# Shaping a nanobody against a Bacteroidota phage protein

The target is a phage protein from Bacteroidota, or possibly one domain of it. Its site combines strands bearing leucines and acidic residues with neighboring helices and loops.

Target sequence: MPQILTQKEVTDLLGSKVGRRRKAIFFGKEIESLKKGEGLLITHKEWKDTTKLKTKPSTYYYNKYNKDSKNKILSIASVVDDYLLTKMV

Starting nanobody: QVQLVESGGGSVQAGGSLRLSCAASGQVSSIRLYGWFRQAPGKEREGVAALRTSGGTTYYADSVKGRFTVSLDNAKNTVYLQMNSLKPEDTALYYCAAMNFSIVNFFNPERYGYWGQGTQVTVSA

Co-folded model of the target and the binder:
Amino acid sequence: MPQILTQKEVTDLLGSKVGRRRKAIFFGKEIESLKKGEGLLITHKEWKDTTKLKTKPSTYYYNKYNKDSKNKILSIASVVDDYLLTKMV
Amino acid sequence: QVQLVESGGGSVQAGGSLRLSCAASGQVSSIRLYGWFRQAPGKEREGVAALRTSGGTTYYADSVKGRFTVSLDNAKNTVYLQMNSLKPEDTALYYCAAMNFSIVNFFNPERYGYWGQGTQVTVSA
Repeated sequence: MPQILTQKEVTDLLGSKVGRRRKAIFFGKEIESLKKGEGLLITHKEWKDTTKLKTKPSTYYYNKYNKDSKNKILSIASVVDDYLLTKMV
Repeated sequence: QVQLVESGGGSVQAGGSLRLSCAASGQVSSIRLYGWFRQAPGKEREGVAALRTSGGTTYYADSVKGRFTVSLDNAKNTVYLQMNSLKPEDTALYYCAAMNFSIVNFFNPERYGYWGQGTQVTVSA
């Protein structure tokens, strides 16, 4: 017997299949809270201690935000003792 | 969440000194930037000093450079503002503020998510 779902049940089912959480982006909450033109400062030590990555922040965030976007979402620069992450959109 | 409680305000004659304290409690390990702000009657709230918890870098408004020093005691989770060579124009309600990340515009009060109640500083001529 075919089963008829309500609109809510369809939405919930689709969400559970396609809405699976990806691994959180390092400093993702902070980046998402930035307004256009604002810059986030992360020390080189903070980056190393938090992420444990050997990958440069520019490569990591290119793959997370910029790779598939027509507009640059995040600009990453190394400044003195920091990485500067600037929200472009 | 984070709670901030200021203390150490009072009255002092010009040329005197005061040290303000800001005790932080709650999820203090998430704090990345502390700020001291002040507001005089009829004026807009202005940034005075800021301190990044990572690396301990400090920033000062031009009007207080060389006179004020911000510091952090990590063991007590307490931020201090040492105010020397006080002037009548330093009279204001002083606020401690904090946020969970560091931004370039560290004197923008709208970006700070946690605020203390304020402590009054009065400098008489």

Numbering runs sequentially along each chain, with no antibody scheme, and residues belong to the nanobody unless labelled as the target's. All structures and effects here are computed, and none is confirmed by experiment. Each design is built on, and compared with, the best so far, called the incumbent.

## CDR2 and CDR3 along the target's strands

Design 1. In CDR3, N100 grazes target E30, while F101 rests against target E30 and L40. What do N100->L and F101->W do?

Result: Predicted affinity decreases. No reliable pose emerges, so crowding by the larger ring is only a guess.

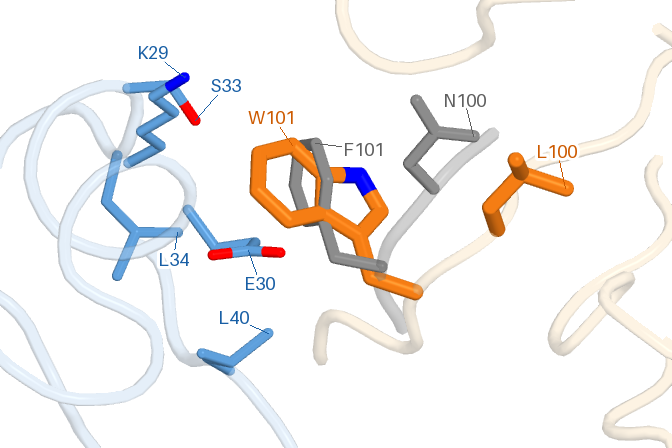
F101->W and N100->L near target E30 and L40, with old side chains gray, new ones orange and target residues blue. Dashes in these pictures mark polar contacts in a single prediction; the description keeps to bonds found in a majority of the models.

Design 2. R52 in CDR2 lies against target L41 and pairs with target D82. R111 in CDR3 pairs with target E38 and hydrogen-bonds to the backbone of target S33. How do R52->M and R111->N fare?

Result: The calculation disfavors them and leaves the pose uncertain. Removing positive charges from an acidic site is a plausible cause.

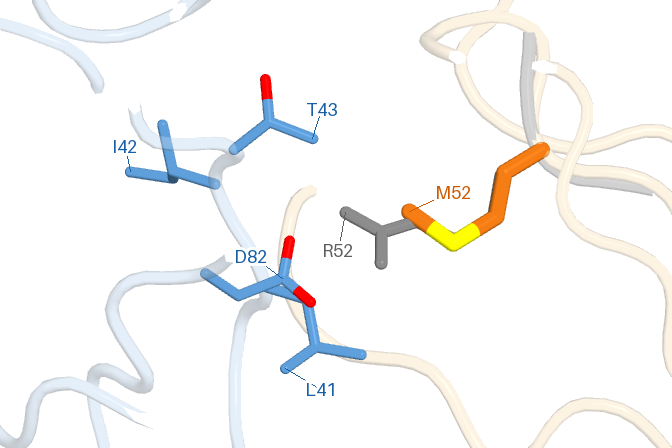
R52->M, overlaid on the earlier pose, near target L41 and D82.

Design 3. S54 in CDR2 hydrogen-bonds to target T43, and F101 covers target E30 and L40. What follows from S54->R and F101->G?

Result: Predicted affinity is about unchanged, and the incumbent stays. Without a dependable pose, the tolerance for losing the ring is unexplained.

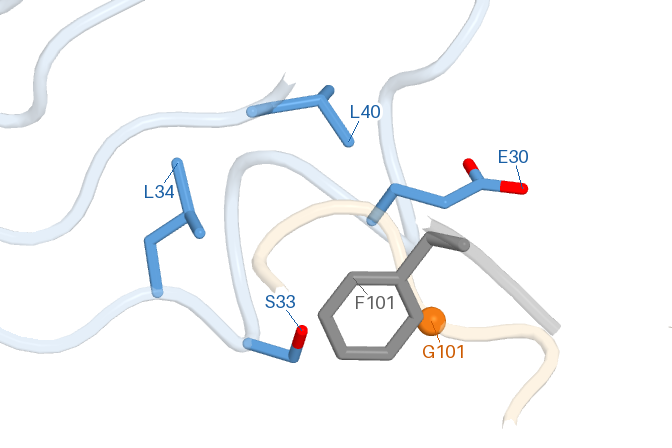
F101->G, overlaid on the earlier pose, near target E30 and L40.

Design 4. S54 bonds to target T43, and S102 shares a backbone hydrogen bond with target L41. What about S54->V with S102->A?

Result: Predicted affinity increases, and both mutations are kept. V54 nestles against target T43 and E46, while A102 retains the backbone bond, which needs no hydroxyl. Nonpolar packing may repay the lost bond at position 54.

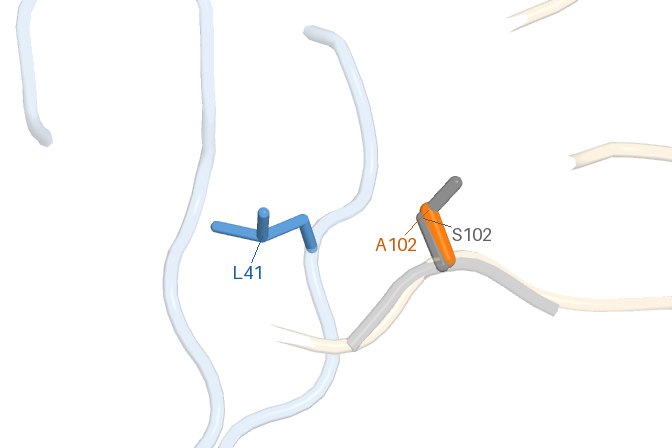
S102->A beside target L41.

Design 5. M99 in CDR3 has no lasting target contact, whereas F101 meets target E30 and L40. How do M99->L and F101->Y compare?

Result: They are predicted to be harmful, with no trustworthy pose. The added hydroxyl may fit poorly, or L99 may alter the loop.

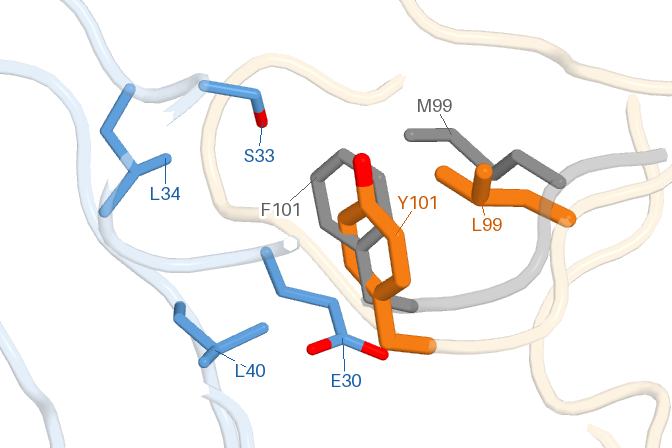
F101->Y and M99->L near target E30 and L40.

## Around target E38 and D82

Design 6. N105 in CDR3 lacks a steady partner, and R111 engages target S33 and E38. What happens with N105->P and R111->H?

Result: The calculation favors the pair, which joins the incumbent. H111 packs against and hydrogen-bonds to target E38, which P105 brushes. Elsewhere in CDR3, I103 reaches target L34, F106 meets target L41 and N108 hydrogen-bonds to target E38, while CDR2's V54 loosens from target E46. Proline restricts the backbone and may help organize the loop.

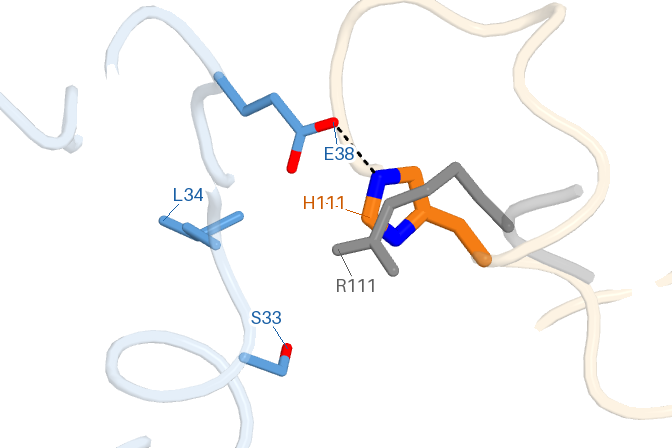
R111->H near target S33, L34 and E38.

Design 7. G55 in CDR2 makes no stable contact, and I103 leans on target L34. What do G55->K and I103->T bring?

Result: Predicted affinity increases, and both carry forward. K55 lies along target T43 and forms a salt bridge with target D82. T103 only skims target L34 and G39, and V54 and V104 lose packing on target T43 and G39, respectively. The new charge pair probably outweighs these losses.

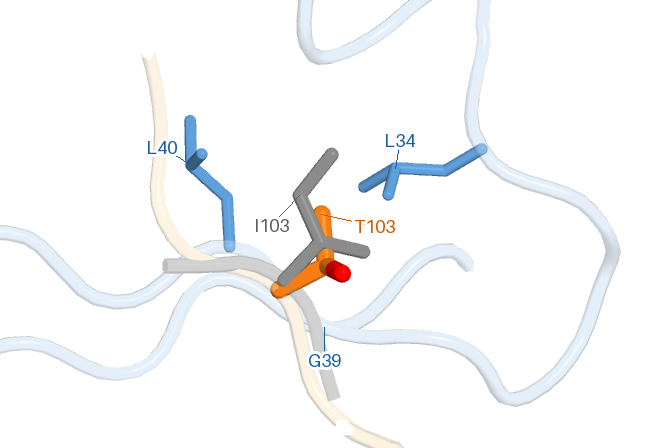
I103->T near target L34, G39 and L40.

Design 8. A102 bonds to the backbone of target L41, while H111 contacts target S33, L34 and E38. What comes of the reversions A102->S and H111->R?

Result: Together they are disfavored by the calculation. The backbone bond persists, and R111 hydrogen-bonds to target S33 and pairs with target E38, so the contacts do not explain the decline.

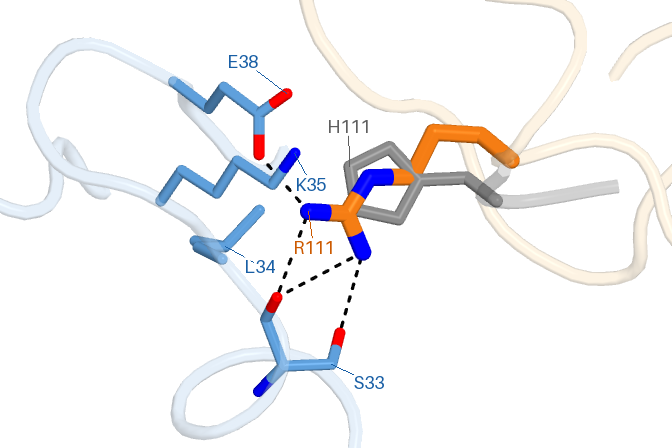
H111->R near target S33, L34 and E38.

Design 9. R52 touches target L41 and pairs with target D82, and F101 sits against target E30 and L40. How do R52->Y and F101->N perform?

Result: Predicted affinity decreases sharply. Y52 contacts target L41 and T43 without a salt bridge, N101 keeps only target L40, and V104 and F106 slip off target L41. Lost charge pairing and thinner hydrophobic cover may both contribute.

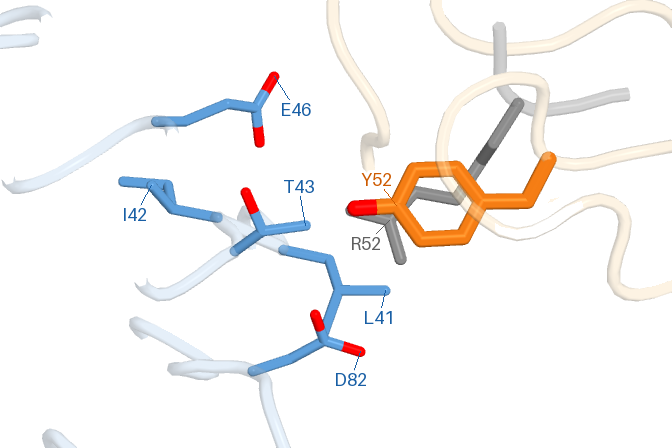
R52->Y near target L41, T43 and D82.

Design 10. K55 engages target T43 and D82, and H111 contacts target S33, L34 and E38. What is the effect of K55->A and H111->M?

Result: The calculation strongly disfavors them. A55 scarcely reaches target T43, and M111 merely rests on target E38. The likely cost is losing polar bonds to the carboxylates of target D82 and E38.

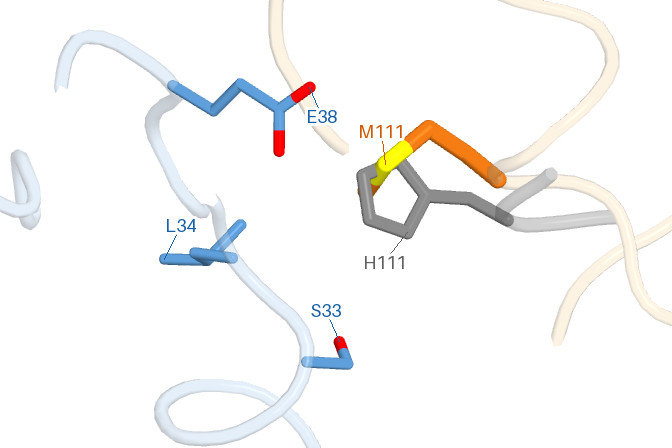
H111->M near target S33, L34 and E38.

Design 11. A102 holds the backbone of target L41, and E110 in CDR3 forms a salt bridge with target K35. What about A102->F and E110->W?

Result: This pair is predicted to be harmful. F102 keeps the backbone bond and presses on target L41, but R52 and F106 lose their packing there, perhaps displaced. W110 trades the salt bridge for a hydrogen bond to the backbone of target S33.

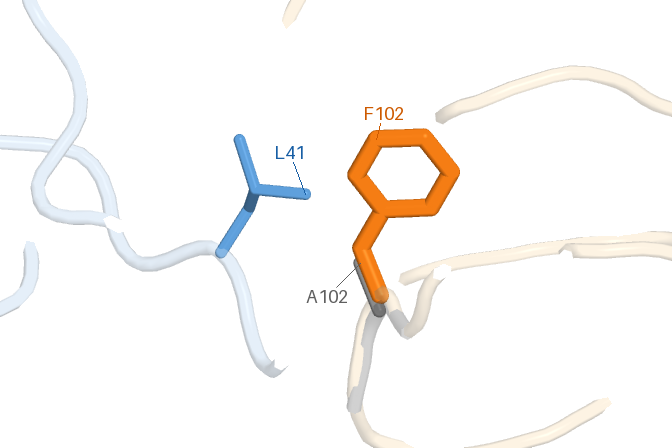
A102->F beside target L41.

Design 12. T103 lightly touches target L34 and G39, while H111 lies against target S33, L34 and E38. Where do T103->I and H111->R lead?

Result: They are predicted to be harmless but bring no gain, so the incumbent stays. I103 regains packing on target L34, and R111 bonds to target S33 and E38. Either I103 offsets a cost of arginine, or S102 accounts for the decline in design 8.

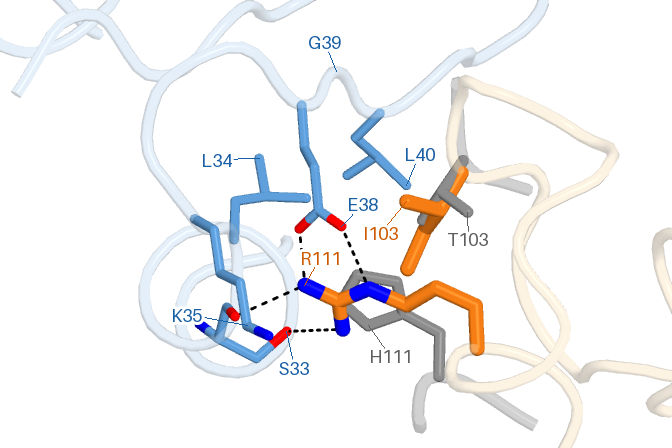
H111->R and T103->I near target S33, L34, E38 and G39.

## Target E46 and the strand around target G39

Design 13. V54 sits at the fringe of target T43 and E46, and H111 contacts target S33, L34 and E38. How do V54->D and H111->I fare?

Result: Predicted affinity decreases greatly. D54 puts a negative charge near target E46, and I111 hardly meets target E38. Repulsion probably compounds the loss of histidine's hydrogen bond and packing.

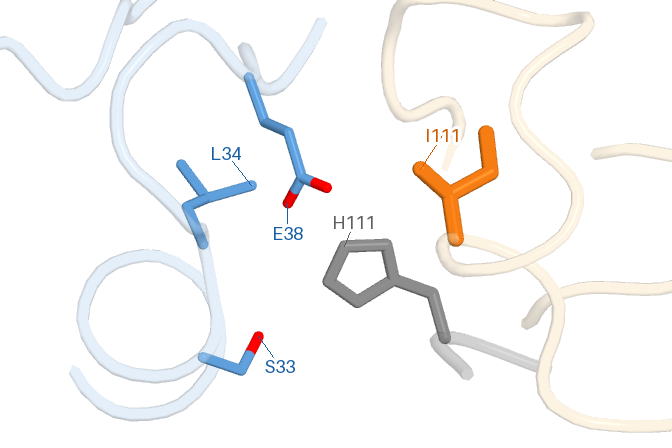
H111->I near target S33, L34 and E38.

Design 14. V54 grazes target T43 and E46, as P105 does target E38. What do V54->G and P105->R do?

Result: They are predicted to be very harmful, and the pose is unresolved. Both mutations free the backbone, so the old residues may matter through loop shape.

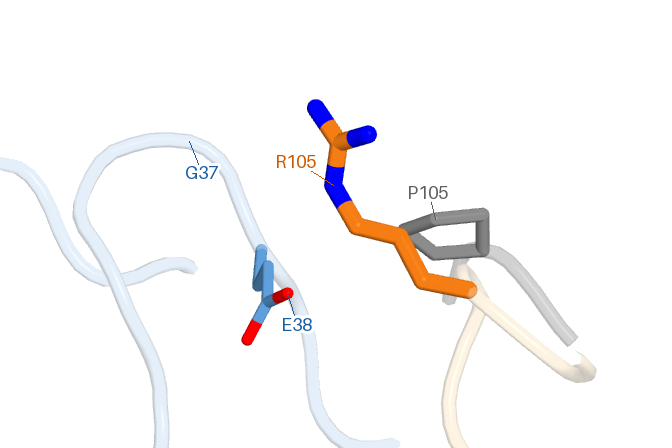
P105->R near target G37 and E38.

Design 15. R32 in CDR1 forms a salt bridge with target E46, and T103 skims target L34 and G39. What follows from R32->T and T103->S?

Result: The design is heavily disfavored by the calculation. T32 only brushes target E46, while S103 stays marginal, like its predecessor. The missing salt bridge is the likelier cause.

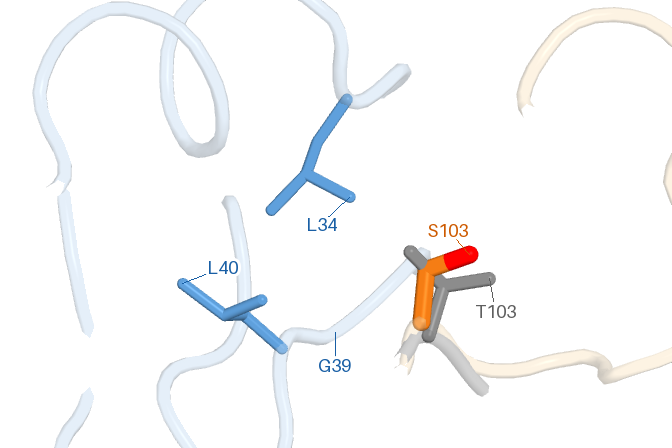
T103->S near target L34, G39 and L40.

Design 16. R32 pairs with target E46, and F106 rests on target L41. What happens with R32->K and F106->W?

Result: The mutations are predicted to be helpful and are kept. K32 preserves the salt bridge, W106 has no persistent target contact, and K55 loses packing on target T43. These contacts leave the gain unexplained.

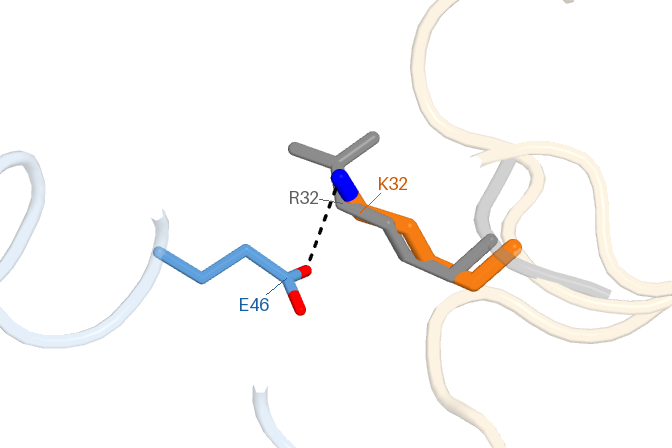
R32->K beside target E46.

Design 17. F101 covers target E30 and L40, while V104 bonds to the backbone of target G39 and leans on target L41. How do F101->L and V104->A compare?

Result: Predicted affinity decreases steeply, and no convincing pose appears. Shrinking both side chains may leave the target's leucines poorly covered.

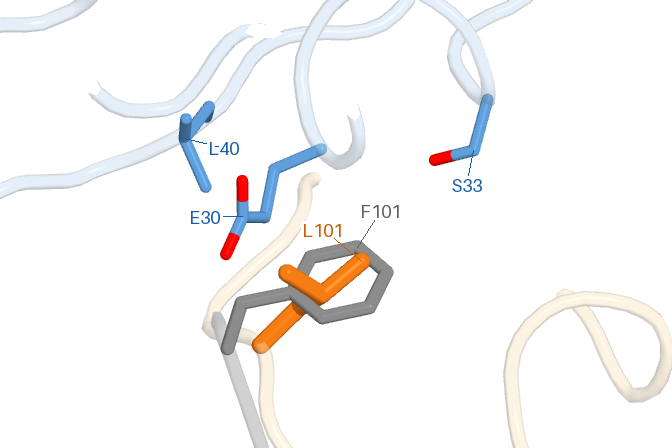
F101->L near target E30, S33 and L40.

## The whole interface

Design 16 is the best overall, with a confidently modelled interface and far higher predicted affinity than the start. It carries R32->K, S54->V, G55->K, S102->A, I103->T, N105->P, F106->W and R111->H.

Final nanobody: QVQLVESGGGSVQAGGSLRLSCAASGQVSSIKLYGWFRQAPGKEREGVAALRTVKGTTYYADSVKGRFTVSLDNAKNTVYLQMNSLKPEDTALYYCAAMNFATVPWFNPEHYGYWGQGTQVTVSA

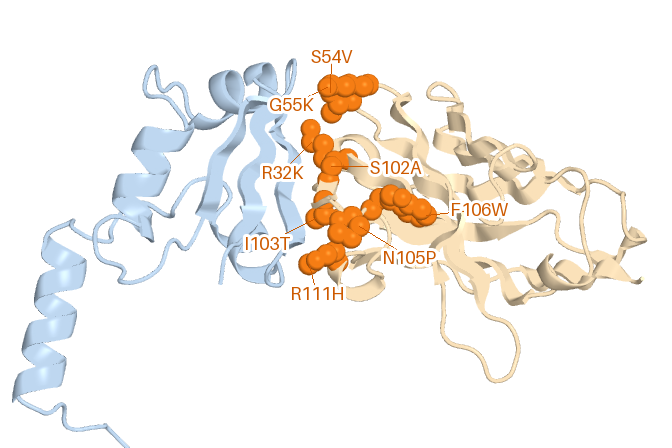
The final complex, with the target pale blue, the nanobody pale orange and side chains that differ from the start as orange spheres.

The predictions favor a CDR3 that pairs its backbone with target L41 and G39 through compact A102 and V104, while F101 and V104 cover target L40 and L41. Around this center they favor complementary charges: K32 for target E46, R52 for target D82, K55 for target D81 and D82, and E110 for target K35. Target E38 is best served by hydrogen-bond donors, here N108 and H111, and P105 may steady the loop.

Because the mutations come in pairs, individual roles remain inferences. With that caveat, the predictions argue against removing salt bridges, placing an acid at 54, adding bulk at 102 or making 111 nonpolar. They also support keeping F101, since no design that replaces it improves on its incumbent.